The target was an HTH LysR-type domain-containing protein from Bacillota, a member of a widespread family of bacterial transcriptional regulators. Its binding site was a broad surface, formed mainly by helices and loops, on which charged and polar side chains lay among small nonpolar patches. The binder was a 92-residue miniprotein with four helices. All structures and outcomes described here were computed, and none rests on a binding measurement.

Target sequence: MLDFRAETFLAVCKYMNFTHAADALNLTQPAVSQHIKYLENRYHAPLFLRENKKLTLTPAGEILRSALETMRNDETTIEERMKESLSAKKVLTFGVTMTIGEYAIVPALSRFVKLHPDTDFHIRYGNTQTLLSALHEGTIDFAIVEGYFQKEMYETRVYRTEEYIAVASGNHHFTKSVHTLSDLTSERLLVREPGSGTRAVLAKTLALKNMSIRDFAHIIEVENIHTIVSLLRHDCGIAFLYKAAVEEEIRSGVLRQIPLSDFMVKHDFTFLWNKNSIFSKEYEEIF

Starting binder sequence: SKEESKREITELARMVIRGEIDLAEMAEQLFDILYDRADDSVKAAVEVLRILKAMFQDQIKKAKGAKKKQFLRALDYVEEILKSFEKKLKNQ

A model of the two together, with the target as the first chain:
């Protein structure tokens, strides 16, 4: 269990205000100040600076914050492992995004499951942002995601690099010649929800072309990849998806890739967990 | 650093507003600062992204035609990133 003063430090980091941290912890501001002073004396370094009436972390403070956040997550995992030792039952909990869980992970996962017959697996589906939040909270051990994340917060390994494509019904008729992204803005766009890595890749790609999702005349926002694929089969619009999600449909001609001269995107599926976790060696061995 | 990242992002917004760079250039540099080079806290990123959002919202009130459309696109991208970081912040 982390020192109580370490929790006070993390609360000050959250609010960047000693009084607000004190209120959150049901402590007085002098007590919070004493806890921080104790840590600064223990580590022989200032942890905070006040400049222009604004509280900021020192370089030492940033190091401590990063380490303590990882230790808090690891403490949650340790507590679960202690419960497992009492029952002689192993439980592994991890997150996968919709695309990865449905179309990319099963062969590797099936091999891993067969090698670990005494382990129960709890596999949580979510969008990228939901899974990153779950990782931060310690409710999953690791995740496999698409999209973007702050690299400094995680240990990462590239699981697979996948093609990201524009897709329509095989029978879709365009009212004009389509050669570039801007030619598609009159179409109805089927798009994932905010926090989806699939949506984030589209948003960034459009921004790099001086465009946005707002440029599309009509939007259907869908929180499920299977529903998007089904709407595509019924010619309800166009979508941008990883090819792995629609490879069968493209092969059969039910769906087709829209060729675009200004859109050639590949993006990584990434295996990740908290930076400097004491469990890093274990996680690296899984996949 | 946190203060350096704030200054860089704020200057990017001003450069877009002044017409010195376009959205594509801003998006590339913003991505580098927030994801590839950032060691800033989630809270610091949210704070700066909210400032950026407000700057573009203010410019949109004044702008017309092609400039307004450009600022709306910039706002859209800033809001996409902000939603990601706000979700992380809520779970701390």
């Amino acid at each position: 269990m982390l020192d109580f003063r370490a929790e006070t430090f993390l609360a000050v980091c959250k609010y960047m205000n000693f009084t607000h941290a004190a209120d959150a912890l049901n402590l007085t501001q002098p007590a919070v100040s004493q806890h921080i002073k104790y840590l600064e004396n223990r580590y022989h370094a200032p942890l905070f600076l006040r400049e222009n009436k604004k509280l900021t972390l020192t370089p030492a403070g940033e190091i401590l914050r990063s380490a303590l956040e990882t230790m808090r997550n690891d403490e949650t995992t340790i507590e679960e492992r202690m419960k497992e030792s009492l029952s002689a039952k192993k439980v592994l909990t991890f997150g996968v995004t919709m695309t990865i869980g449905e179309y990319a992970i099963v062969p590797a996962l099936s091999r891993f499951v067969k090698l670990h017959p005494d382990t129960d697996f709890h596999i949580r589906y979510g969008n990228t942002q939901t899974l990153l939040s779950a990782l931060h909270e310690g409710t999953i051990d690791f995740a496999i995601v698409e999209g973007y994340f702050q690299k400094e917060m995680y240990e990462t390994r590239v699981y697979r690099t996948e093609e990201y494509i524009a897709v329509a019904s095989g029978n879709h008729h365009f009212t004009k010649s389509v050669h570039t992204l801007s030619d598609l803005t009159s179409e109805r766009l089927l798009v994932r929800e905010p926090g989806s890595g699939t949506r984030a890749v589209l948003a960034k790609t459009l921004a790099l072309k001086n465009m946005s999702i707002r440029d599309f005349a009509h939007i259907i926002e869908v929180e499920n990849i299977h529903t998007i694929v089904s709407l595509l089969r019924h010619d309800c619009g166009i979508a941008f998806l990883y090819k792995a999600a629609v490879e069968e449909e493209i092969r059969s001609g039910v769906l087709r890739q829209i060729p675009l001269s200004d859109f050639m995107v590949k993006h990584d599926f990434t295996f990740l967990w908290n930076k400097n976790s004491i469990f890093s060696k274990e996680y690296e061995e899984i996949f | 650093s946190k203060e350096e990242s704030k200054r860089e992002i704020t200057e990017l917004a001003r450069m877009v507003i002044r017409g010195e760079i376009d959205l594509a250039e801003m998006a590339e540099q913003l991505f580098d600062i927030l994801y590839d080079r950032a060691d800033d806290s989630v809270k610091a990123a949210v704070e700066v992204l909210r400032i950026l959002k407000a700057m573009f919202q203010d410019q949109i009130k004044k702008a017309k035609g092609a400039k307004k459309k450009q600022f709306l696109r910039a706002l859209d991208y800033v809001e996409e990133i902000l939603k990601s970081f706000e979700k992380k912040l809520k779970n701390q």

In the starting model, binder helix 2 ran from target A207, L208 and N210 to the target segment spanning Y148 to K151. Binder helix 4 reached from target S212, R214 and D215, past R199, to Q129 and S133, while helices 1 and 3 made more scattered contacts. Each variant was built on the best design up to that point, called the baseline, and compared with it.

## Variant 1: A24Y

A24Y put a tyrosine near the start of binder helix 2, where the alanine rested against target L208 and made a backbone hydrogen bond to target N210. The variant was a much poorer predicted binder than the starting design and was not kept. It could not be placed reliably on the target, so its contacts were unknown. The helix approached the target closely here, probably leaving room for a methyl group but not for an aromatic ring.

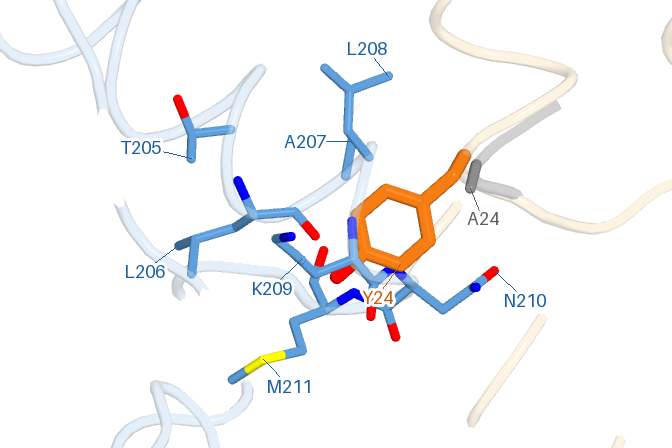
A24Y laid onto the baseline pose near target A207, L208 and N210, with the old side chain in gray, the new one in orange and target residues in blue. Each close-up shows one of several predicted models, with close polar atoms joined by dashes; some don't hold up in repeat predictions, and the text doesn't count them.

## Variant 2: R73Q

R73Q replaced an arginine in binder helix 4 that formed a salt bridge with target D215, hydrogen-bonded to the backbone of target N210 and lay against target M211 and S212. It scored far below the baseline, and the arginine stayed. No dependable bound arrangement emerged. Glutamine is shorter and neutral, so it would forfeit the salt bridge and might also fall short of the target backbone, a likely source of the loss.

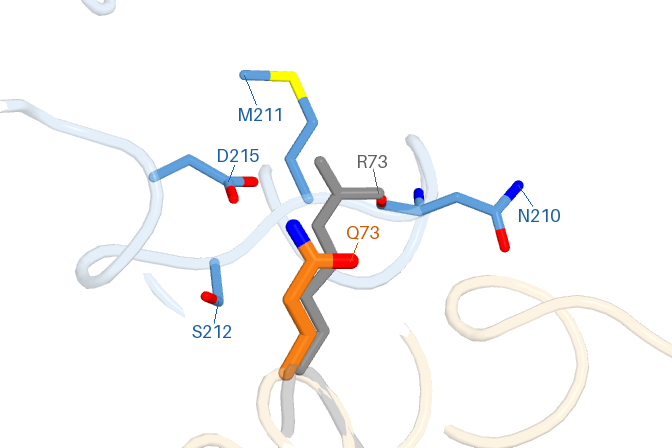
R73Q superimposed on the baseline pose, with target N210, M211, S212 and D215.

## Variant 3: L34W/R73K

L34W/R73K enlarged a leucine in binder helix 2 that only grazed target Q150, and put lysine in place of the arginine paired with target D215. Together they were predicted to diminish binding greatly, and neither was retained. The binder's position on the target became uncertain. Lysine keeps the charge but lacks arginine's flat guanidinium group and its spread of hydrogen-bond donors, while tryptophan may have crowded its surroundings. Neither replacement was tested alone, so either or both could have been responsible.

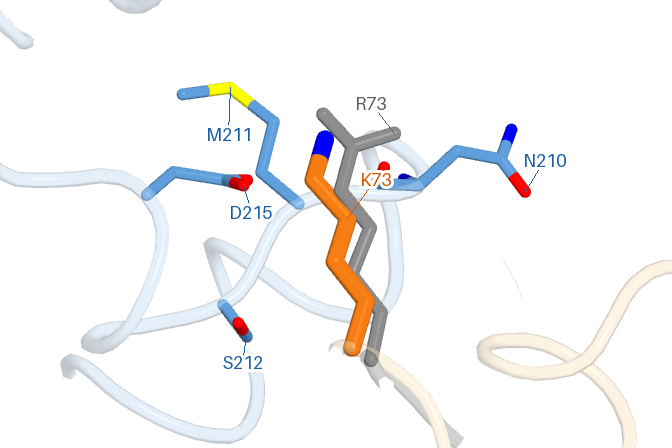
R73K laid onto the baseline pose beside target N210, M211, S212 and D215.

## Variant 4: F31Y

F31Y added a hydroxyl to a ring in binder helix 2 that sat against target Y148 and K204. The variant scored far below the baseline and was set aside. Modelling gave no trustworthy complex from which to read new contacts. One plausible explanation is that the ring tip occupied a tight space, where a hydroxyl would clash or lose its water without finding a hydrogen-bond partner.

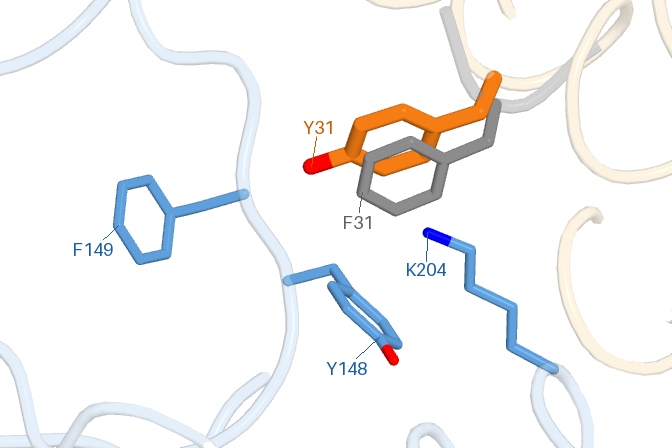
F31Y overlaid on the baseline pose, with target Y148, F149 and K204.

## Variant 5: D40I

D40I changed the loop between binder helices 2 and 3, where the aspartate contacted target Q150 through a backbone hydrogen bond. The result was a much better predicted binder and became the baseline. Isoleucine kept that bond, and binder L34 gained a backbone hydrogen bond to the same glutamine. The new side chain made no evident target contact, so its effect was probably indirect. Exchanging a charge for a branched, nonpolar group may have favored a loop shape that better presented the binder's backbone to the target.

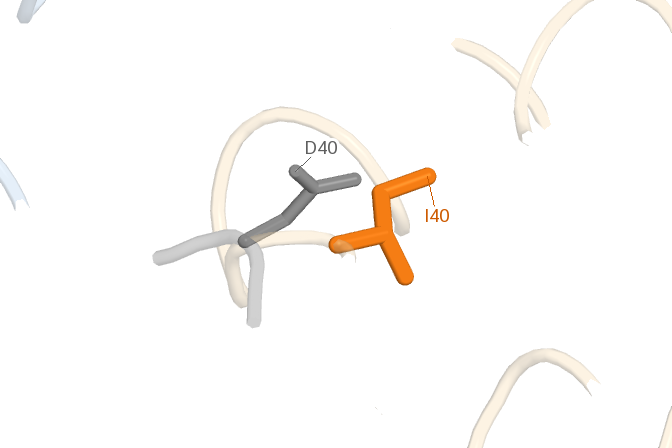
The D40I replacement, with no target residue near enough to be drawn.

## Variant 6: D58E

D58E lengthened an acidic side chain in binder helix 3 that had no persistent contact with the target. Predicted binding was essentially unchanged, and the baseline kept its aspartate. The glutamate also stayed clear of the target, consistent with a charge-preserving replacement outside the interface having little effect.

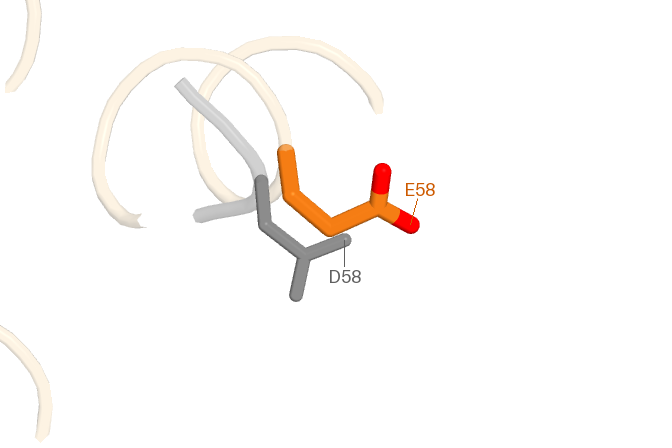
The D58E replacement, with no target residue within drawing distance.

## Variant 7: R37H

R37H altered the end of binder helix 2, where the arginine only brushed target E152. This variant scored below the baseline and was not carried forward. Histidine made no lasting target contact, and two other baseline interactions disappeared: the contact of binder A38 with target E152, and a hydrogen bond from binder K88 to target Q150. The arginine's positive charge may have helped hold this region near the target glutamate, an attraction that a shorter, mostly neutral histidine would not supply.

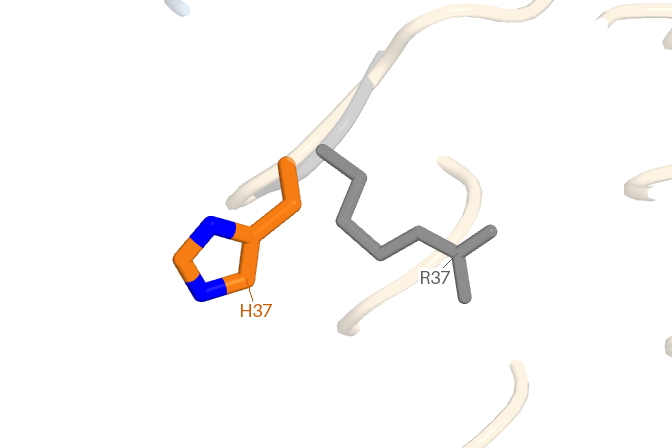
The R37H replacement, with no target residue close enough to appear.

## Variant 8: E80N

E80N replaced a glutamate in binder helix 4 that formed a salt bridge with target R199 and leaned on target A203. It was predicted to diminish binding sharply, so the glutamate was retained. No well-defined complex was obtained. Asparagine lacks both the charge and the reach of glutamate, which suggested that the ion pair helped to anchor the middle of this helix.

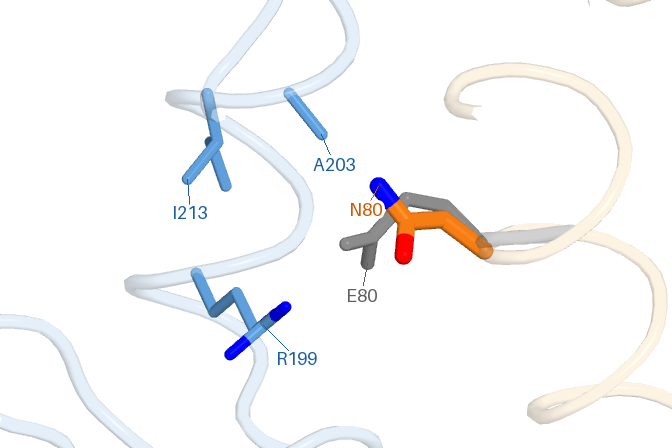
E80N placed on the baseline pose, with target R199, A203 and I213.

## Variant 9: D22N

D22N neutralized the binder loop residue just before helix 2, which touched target N210 and hydrogen-bonded to it. The variant scored about level with the baseline and was not adopted. Asparagine still lay against target N210, but the hydrogen bond was gone. Neither that bond nor the negative charge appeared to contribute much, perhaps because water could satisfy these polar groups equally well.

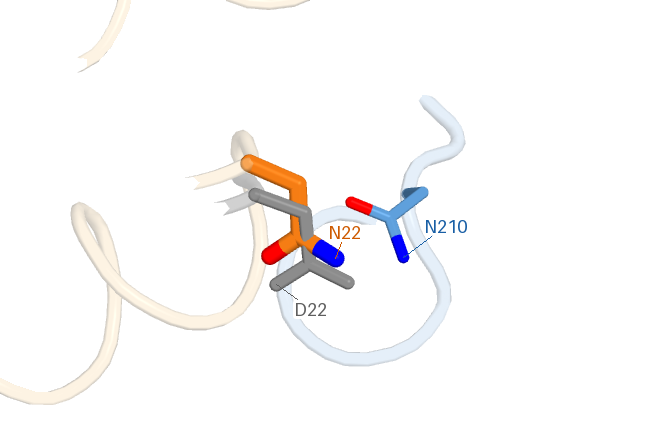
D22N beside target N210.

## Variant 10: L23D/E28W

L23D/E28W made two replacements in binder helix 2. The leucine contacted target A207 and N210, with a backbone hydrogen bond to the latter, whereas the glutamate scarcely reached target L208. The variant was a far poorer predicted binder, and both replacements were dropped. Its placement was too uncertain to assign contacts. Aspartate may have been costly in a partly buried, nonpolar position, or the bulky tryptophan may have obstructed the helix's approach, but the two effects could not be separated.

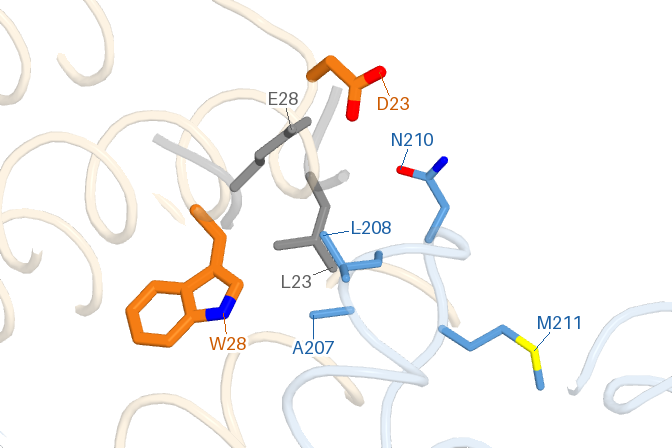
L23D/E28W laid onto the baseline pose, with target A207, L208, N210 and M211.

## Variant 11: A38N

A38N introduced an amide into the loop after binder helix 2, where the alanine touched target Q150 and E152. Predicted binding stayed about the same, and the baseline stood. Asparagine contacted only target E152. The salt bridge from binder K2 to target E62 was lost, as was the backbone hydrogen bond from binder I40 to target Q150, which suggested that neither was essential.

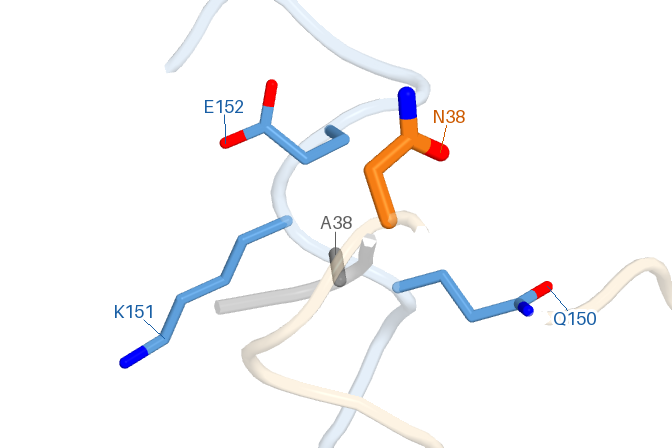
A38N with target Q150, K151 and E152.

## Variant 12: K83Y

K83Y exchanged a lysine in binder helix 4, which lay against target P194, for tyrosine. The variant scored above the baseline and took its place, carrying D40I/K83Y forward. The tyrosine covered both target P194 and G195. Elsewhere, binder K88 gained a contact with target M153, and binder Q92 lost one with target H136. Proline and glycine offer a shallow surface that suits a flat aromatic ring, which probably explained the gain. Removing a positive charge from the vicinity of target R199 may also have helped.

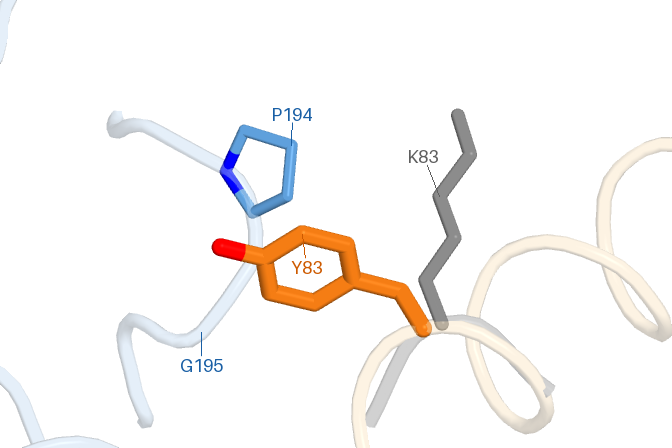
K83Y next to target P194 and G195.

## Variant 13: L23M

L23M substituted methionine for the leucine at the start of binder helix 2, which rested on target A207 and N210. The variant was a comparable predicted binder, so leucine remained. Methionine preserved both contacts and the backbone hydrogen bond to target N210, and also reached target M211. The position appeared to tolerate another nonpolar side chain of similar size, although the added contact brought no clear benefit.

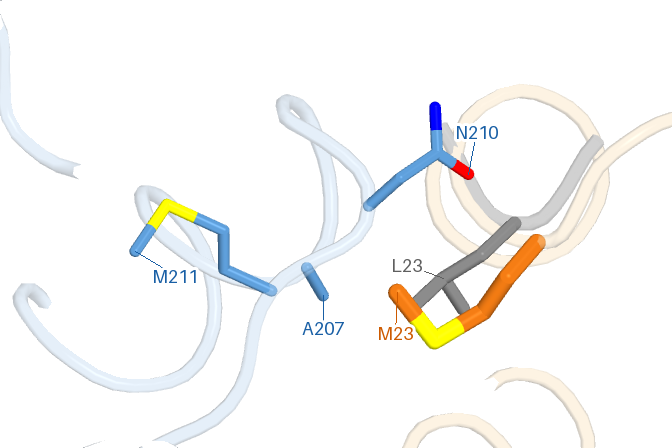
L23M with target A207, N210 and M211.

## Variant 14: Y77L/K88M

Y77L/K88M changed two positions in binder helix 4. The tyrosine lay across target A203, K204 and A207, while the lysine hydrogen-bonded to target Q150 and touched target M153. The pair was predicted to boost binding, and both replacements joined the baseline. Leucine retained only the contact with target A207, and methionine left the lysine's partners to settle against target L132 and H136. That leucine and histidine ring plausibly suited a flexible, nonpolar side chain, though the smaller binder L77 might also have eased the fit. The gain could not be assigned to either replacement alone.

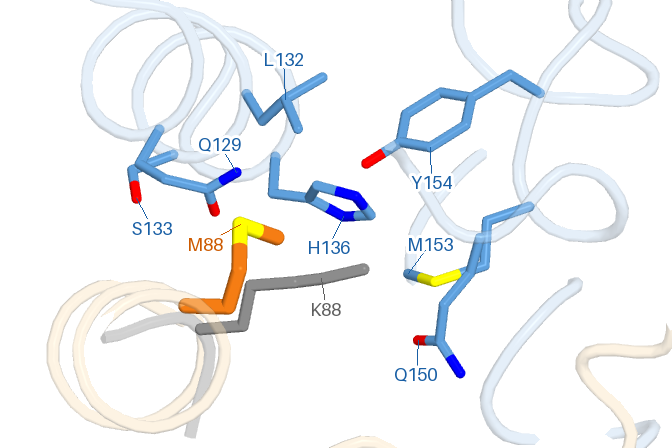
K88M among target residues including L132, H136, Q150 and M153.

## Variant 15: L72E

L72E placed a glutamate in binder helix 4, where the leucine touched target R214. It scored about the same as the baseline and was not kept. The glutamate still lay against target R214 but formed no salt bridge with it. Opposite charges in proximity were apparently not enough without a suitable geometry for pairing.

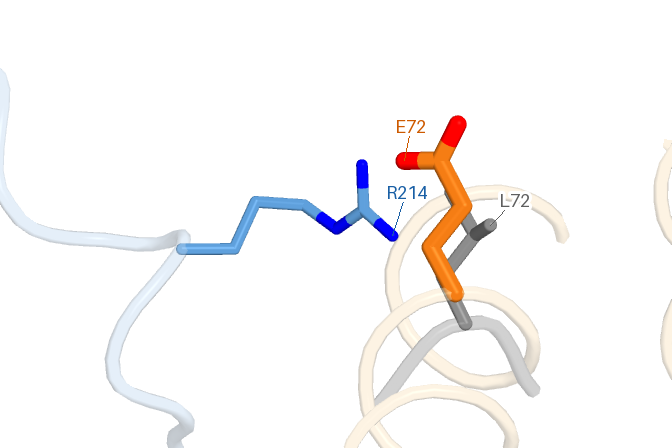
L72E beside target R214.

## Best design and target preferences

The best design was variant 14, which carried D40I/Y77L/K83Y/K88M. It was a much better predicted binder than the starting design, and its interface was modelled with confidence.

Final binder sequence: SKEESKREITELARMVIRGEIDLAEMAEQLFDILYDRADISVKAAVEVLRILKAMFQDQIKKAKGAKKKQFLRALDLVEEILYSFEKMLKNQ

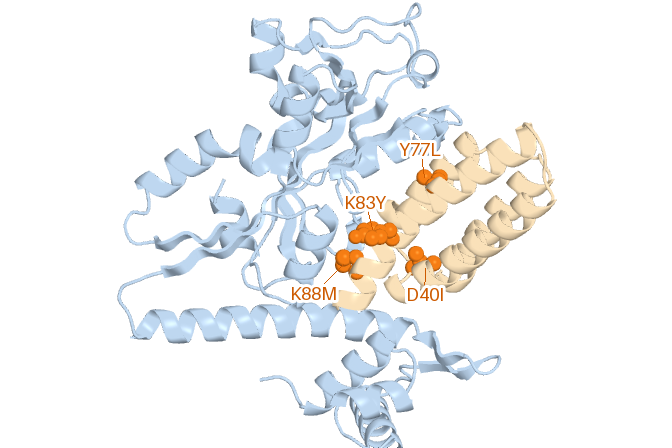
The whole final complex, with the target in pale blue, the binder in pale orange and the side chains that differ from the start as orange spheres.

Along binder helix 4, the predictions favored long, charged side chains matched to the target: R73 against target D215 and the adjoining loop, and E80 against target R199. Binder D76 also paired with target R214 but was never varied. Farther along, an aromatic ring was preferred at binder position 83, over target P194 and G195. Binder L77 and M88 were favored as a pair, the first meeting target A207 and the second target L132 and H136.

In and around binder helix 2, the predictions favored a small residue at 24, leucine or methionine at 23, phenylalanine at 31, arginine over histidine at 37, and isoleucine over aspartate at 40. Binder positions 22, 38, 58 and 72 tolerated the one replacement tried at each. The changes to avoid, for predicted binding, were aromatic bulk at 24, a ring hydroxyl at 31, shorter neutral side chains at 73 or 80, and the combinations L34W/R73K and L23D/E28W.